# Shaping a minibinder for holo-ACP synthase

The target is holo-ACP synthase from Priestia, an enzyme that activates acyl carrier protein by attaching a phosphopantetheine arm. Its site for the binder is mostly β-strand surface, rich in isoleucine and dotted with polar and charged groups.

Target sequence, possibly one domain of the protein: MIIGTGIDLEPIARIENLIKRYEDSELEMIFTKDELKQCRTALNPGLYYTICFSTKESVGKSLGTGLSDINWIDIEAIIFKDKVRVNLYNNAERILKLNRITKIVINWEIIDRHVLTTAIASR

The binder is a 65-residue miniprotein with three helices.

Starting sequence: MTDEEKSQRAIEILQELLEKYKPKFSNPEQFEDFVEVLIQMLKSDDPKQREIARRATEDLVEKLQ

Structure prediction before any mutation:
């Protein structure tokens, strides 16, 4: 049973500009330390940052109605080639449990210099 | 419009989106799979599943257009 879906479309250039403007302390409000490590060591860091950012948006939407106090770092993206897994913490984890979500399927695609992410949360 | 008519219209929109945007992806298989999940939800006997899929269809239209 699908509980919710999320869709996000993100210009890669927008995220690249965000990364350039922010200091590490500000980036750590958005990206976990493991996400930063993964993105900075990737062959295409701008793409990986965009996937992580868009995943947080689409996964957040897919969790359904609940507590609104989810922080960016409460949703951690782990990129495996063309697939993404997430670790959920704090309020994101609480909402997942409240809605009895057992699986979140996340995909990403590139279209016209944007990243499209989709998330399907199910019981 | 009835609930069934709304769901049928959403299916038509999703099929149109798939035809229009599928050639623009380098690897459209995941987009096709997502659209197919929504279509199956729109055909569900559960009105809550149909409503979730209709909202997702509206969101997809907004994002792509």
């Amino acid at each position: 049973m699908i509980i919710g879906t999320g869709i996000d479309l993100e210009p890669i250039a927008r995220i690249e500009n965000l990364i350039k403007r922010y200091e590490d302390s500000e980036l750590e409000m958005i990206f976990t330390k493991d996400e930063l490590k993964q993105c900075r060591t990737a062959l295409n860091p701008g793409l990986y940052y965009t996937i992580c950012f868009s995943t947080k948006e689409s996964v957040g939407k897919s969790l359904g109605t609940g507590l609104s106090d989810i922080n960016w770092i409460d949703i951690e993206a782990i990129i495996f080639k063309d697939k993404v897994r997430v670790n959920l913490y704090n309020n994101a984890e609480r909402i997942l449990k409240l809605n009895r979500i057992t699986k979140i399927v996340i995909n990403w695609e590139i279209i016209d210099r944007h990243v499209l992410t989709t998330a399907i949360a199910s019981r | 419009m009835t609930d069934e008519e709304k769901s049928q219209r959403a299916i038509e929109i999703l099929q149109e989106l798939l035809e229009k945007y599928k050639p623009k992806f380098s690897n459209p298989e995941q987009f096709e799979d997502f659209v197919e999940v929504l279509i199956q939800m729109l055909k569900s006997d559960d009105p809550k599943q149909r409503e979730i899929a209709r909202r997702a269809t509206e969101d997809l239209v907004e994002k792509l257009q």

All structures and binding effects described here are computed predictions, and none is measured. Each design is made from the best design so far and compared with it.

## Helix 3 and the approach to helix 2

Problem: What happens with Q49→N, in the binder's helix 3?

Solution: The design ranks far worse, and the change is dropped. Q49 hydrogen-bonds to the backbone of target I2, whereas N49 only grazes that residue. Asparagine has the same amide on a chain one carbon shorter, so reach probably matters. A new salt bridge between binder D59 and target K61 does not compensate.

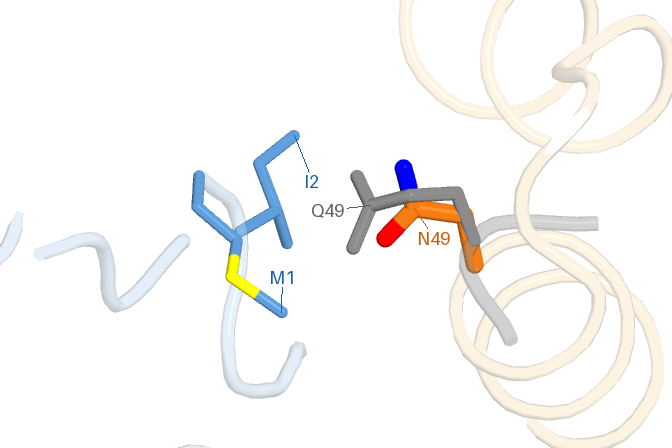
Binder Q49→N beside target M1 and I2, with the old side chain gray, the new one orange and target residues blue. Throughout, dashed lines are the polar contacts of just the one model drawn; only those that persist from model to model count as bonds in the text.

Problem: How does E29→Y, in the binder's helix 2, fare?

Solution: Predicted binding is about the same, so E29 stays. Both side chains merely brush target E109, and the aromatic ring finds no real packing. The bridge from binder D59 to target K61 appears here too.

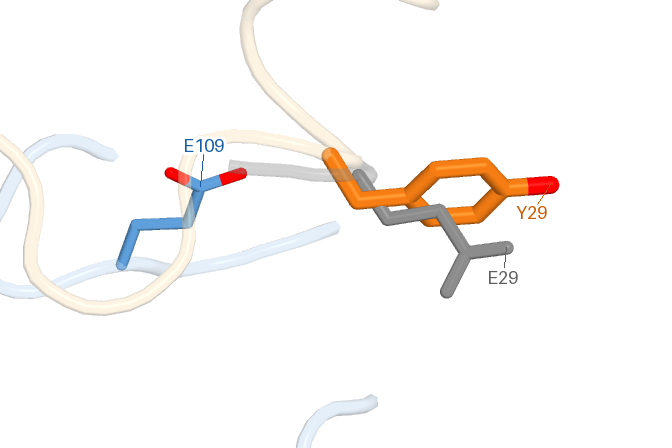
Binder E29→Y near target E109.

Problem: What does N27→E do in the binder's loop before helix 2?

Solution: This design is expected to be a weaker binder and is set aside. Either residue makes only glancing contact with target E109, so the contacts don't explain the loss. Repulsion between the two glutamates is one possibility.

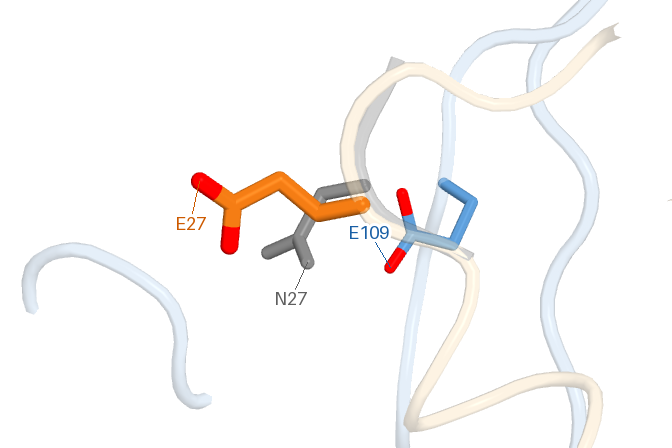
Binder N27→E near target E109.

Problem: Back in the binder's helix 3, what about Q49→D?

Solution: It ranks far worse, leaving the starting design in place. The binder can no longer be placed reliably on the target. Aspartate is shorter than glutamine and has no amide to donate a hydrogen bond. Both replacements at this position suggest that the backbone of target I2 is best met by a longer side chain.

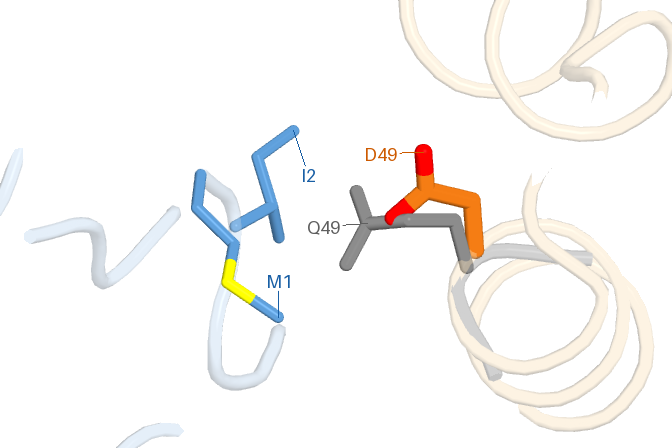
Binder Q49→D beside target M1 and I2.

## The helices over the target's strands

Problem: What comes of combining I13→T, V37→T and R54→V, one in each binder helix?

Solution: The combination is predicted to bind more tightly, and all three changes carry forward. T37 rests against target I120, as the similarly shaped valine does, while binder positions 13 and 54 have no consistent target contact before or after. Binder D59 gains its bridge to target K61, but that also forms in designs that fail to improve. No single change can take the credit.

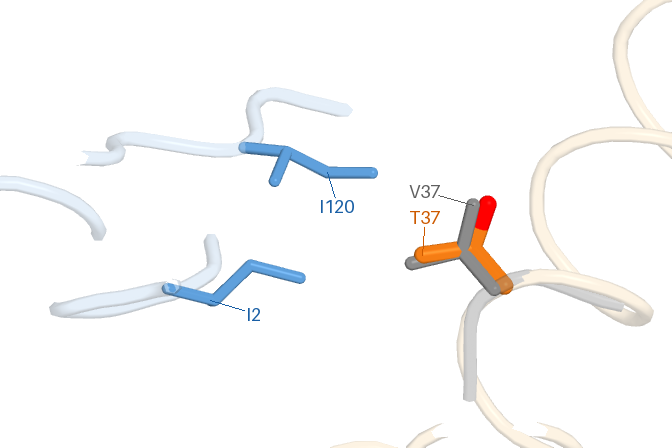
Binder V37→T with target I2 and I120.

Problem: How does the binder respond to Q30→Y in helix 2, together with I52→V and L64→Q in helix 3?

Solution: It ranks far worse, and none of these changes is kept. In the best design so far, Q30 hydrogen-bonds to the backbones of target D82 and W108 and lies against target N107 and E109. Binder I52 meets target I3, and binder L64 skims target I111. The variant has no dependable binding arrangement. A bulky tyrosine may disrupt the polar contacts, but the three effects cannot be separated.

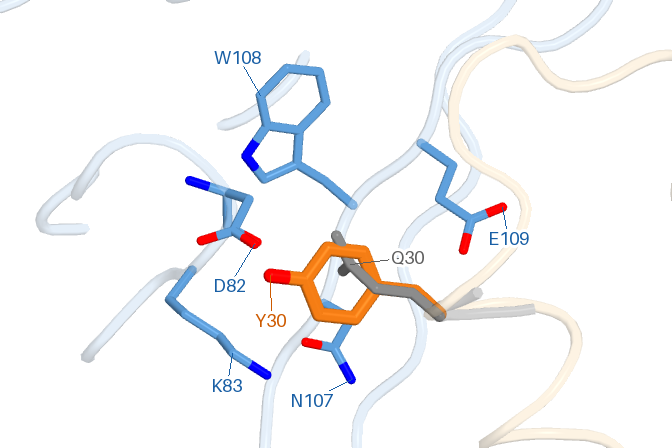
Binder Q30→Y, laid onto the earlier design's pose, with target D82, K83, N107, W108 and E109.

Problem: What is the effect of I52→G alone, in the binder's helix 3?

Solution: Much weaker binding is predicted, so I52 stays. Isoleucine nestles against target I3, and with glycine the binder's placement becomes uncertain. Glycine both removes a hydrophobic side chain and tends to loosen helices, and either could contribute.

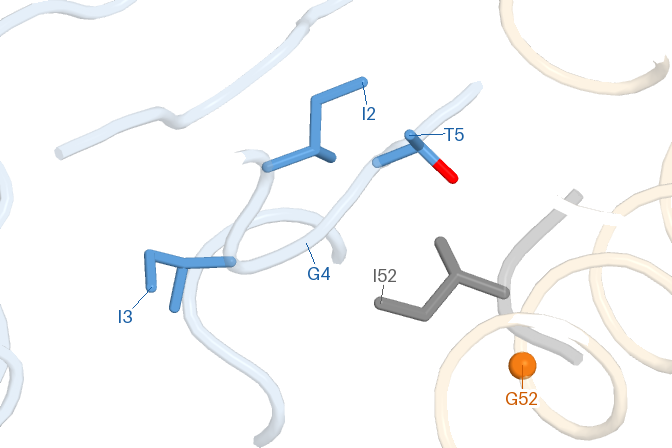
Binder I52→G with target I2, I3, G4 and T5.

Problem: Where does F34→L, in the binder's helix 2, leave the design?

Solution: It ranks worse, and F34 is retained. The phenylalanine ring spans target I7, T118 and I120, while leucine keeps only T118. Binder T37 also loses target I120, and binder Q30 loses hydrogen bonds to target D82 and E109. Leucine, though hydrophobic, seems too small to cover this patch.

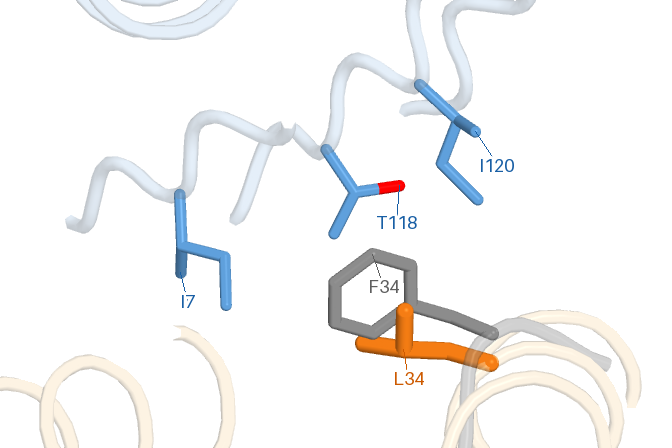
Binder F34→L with target I7, T118 and I120.

Problem: What follows from Q30→N, earlier in the same helix?

Solution: The design ranks better and becomes the best so far. N30 hydrogen-bonds to target D82 and stays against target N107, giving up glutamine's contacts with target W108 and E109. Meanwhile, binder S26 gains packing and a hydrogen bond with target I110, and binder N27 bonds to target D82, although binder D59 loses its packing against target I7. The shorter amide may let the neighboring loop settle against the target.

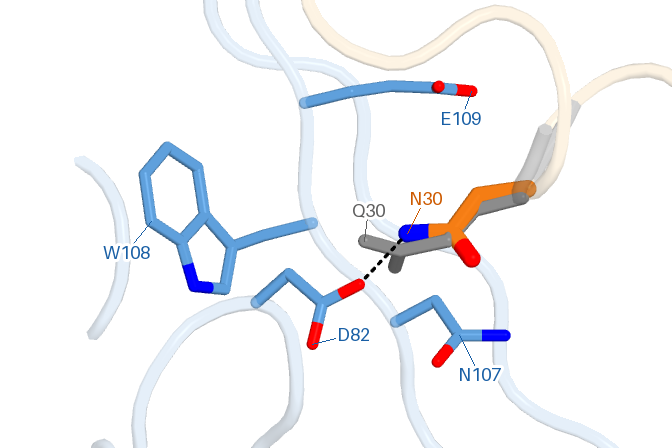
Binder Q30→N with target D82, N107, W108 and E109.

## Helix 1 and the connecting loops

Problem: What does S7→A do in the binder's helix 1?

Solution: The ranking is essentially unchanged, and S7 stays. Neither serine nor alanine keeps up any contact with the target. Alanine generally favors helices, but that brings no evident benefit here.

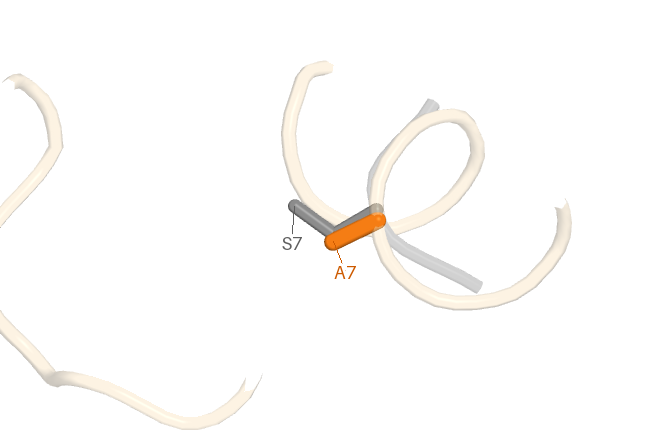
Binder S7→A, with no target residue close enough to be drawn.

Problem: And D46→N, in the binder's loop before helix 3?

Solution: This design is expected to bind about as well, and the change is not adopted. Both residues only graze target M1, so the negative charge appears to matter little.

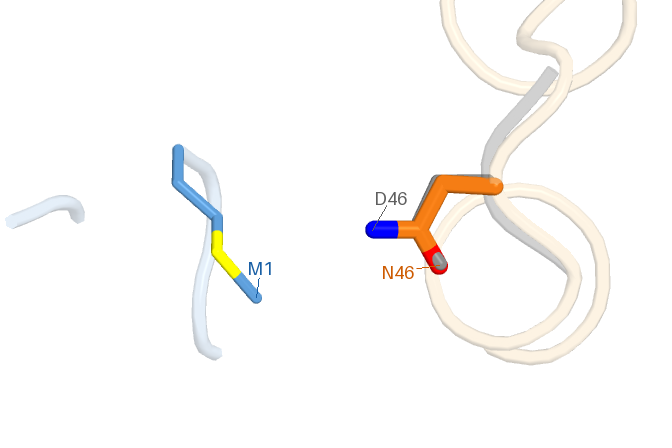
Binder D46→N near target M1.

Problem: How does F25→K, in the binder's loop after helix 1, turn out?

Solution: It is predicted to bind far more weakly and is discarded. F25 sits against target E109, I111 and L116, whereas lysine finds no lasting contact, even with acidic E109 nearby. Binder K24 loses target I111, and binder S26 loses its packing and backbone pairing with target I110. New contacts from binder F31 to target L116 and from binder F34 to target T5 don't make up for this. The spot probably calls for a nonpolar side chain.

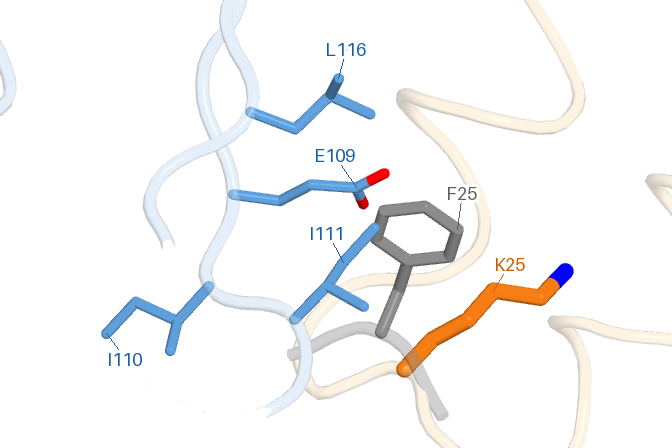
Binder F25→K with target E109, I110, I111 and L116.

## The helical face and its neighboring loop

Problem: What happens with K63→R, near the end of the binder's helix 3?

Solution: The design ranks worse, so K63 remains. Lysine lies along target I7 and L9. Arginine keeps only I7, and its positive charge is still close to target K61. Binder Q49, I52 and D59 gain packing, but binder S26 loses its packing with target I110 and binder N27 its bond to target D82. Arginine's broader tip may fit less well here.

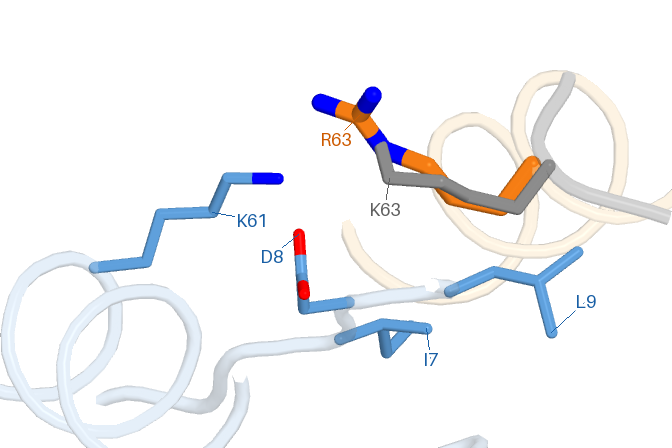
Binder K63→R with target I7, D8, L9 and K61.

Problem: What is the effect of S26→G, in the binder's first loop?

Solution: Predicted binding holds roughly level, and S26 is kept. Serine packs against target I110 and hydrogen-bonds to its backbone, while glycine hardly reaches it. The bond from binder N27 to target D82 and the contact from binder K63 to target L9 also go. New packing of binder N30 against target E109 and binder I52 against target I3 may offset these losses, or the lost contacts may simply be worth little.

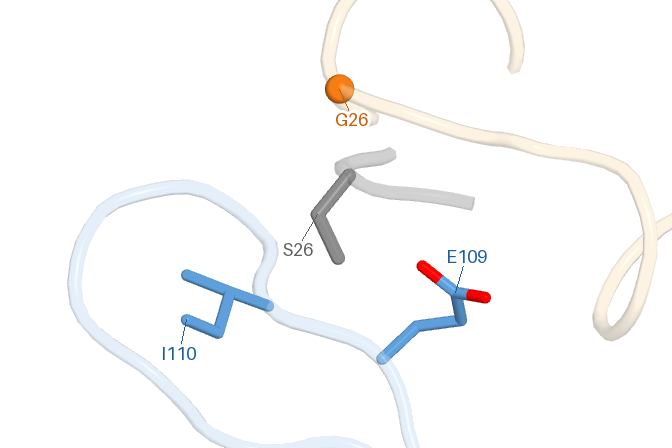
Binder S26→G with target E109 and I110.

Problem: How does L38→R, in the binder's helix 2, fare?

Solution: A much weaker binder is expected, and L38 stays. Leucine only lightly touches target T5, yet with arginine no reliable arrangement of the complex emerges. That slight contact doesn't explain the loss. A long, charged side chain may be hard to accommodate between the binder's helices and the target.

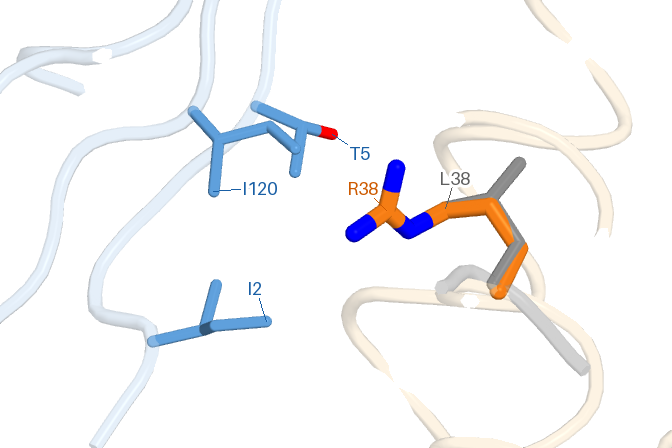
Binder L38→R with target I2, T5 and I120.

Problem: What comes of F25→V, back in the binder's first loop?

Solution: The design is predicted to bind more tightly, and the change is kept. Valine holds on to target E109 and I111, while target L116 passes from F25 to binder F31. Binder Q49 gains packing against target I2, and binder D59 replaces binder K63 against target I7. F31 also reaches L116 with F25→K, so that contact alone is not enough. Valine plausibly makes room while preserving the nonpolar contact that lysine loses.

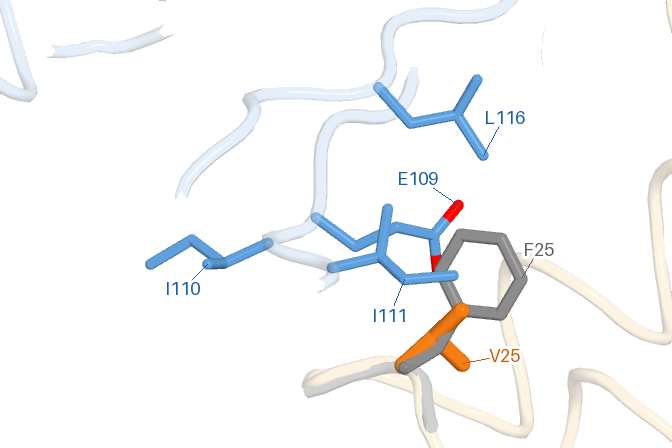
Binder F25→V with target E109, I110, I111 and L116.

## The whole interface

The best design overall carries I13→T, F25→V, Q30→N, V37→T and R54→V. It ranks far better than the start, and its interface is predicted with confidence.

Final sequence: MTDEEKSQRAIETLQELLEKYKPKVSNPENFEDFVETLIQMLKSDDPKQREIAVRATEDLVEKLQ

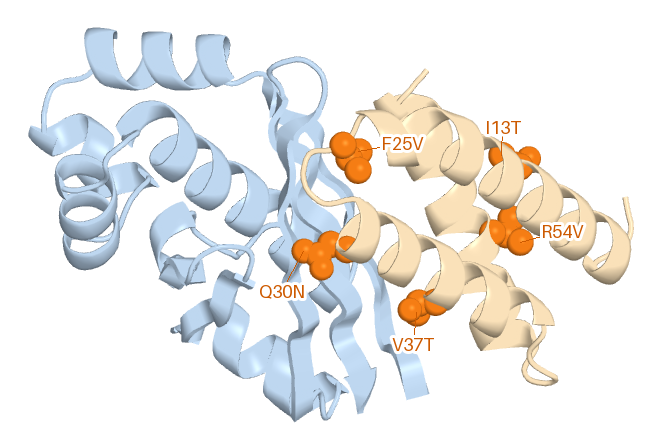
The final complex, with the target pale blue, the binder pale orange and side chains that differ from the start shown as orange spheres.

The predictions favor a binder that covers the target's exposed isoleucines. At the center, they prefer a broad aromatic ring, binder F34, across target I7, T118 and I120. Around it, binder T37 meets target I120, binder M41 meets target I2, and binder D59 and L60 meet target I7. At binder position 25, compact, nonpolar valine does best of the residues tried, joining binder Y21 and K24 against target I111.

Polar side chains appear to need a suitable length and shape. The predictions favor glutamine at binder position 49 to reach the backbone of target I2, the shorter asparagine at 30 beside target N107, and lysine over arginine at 63 beside target L9.

In the binder, they argue against lysine at 25, glutamate at 27, leucine at 34, arginine at 38, a shortened side chain at 49 and glycine at 52.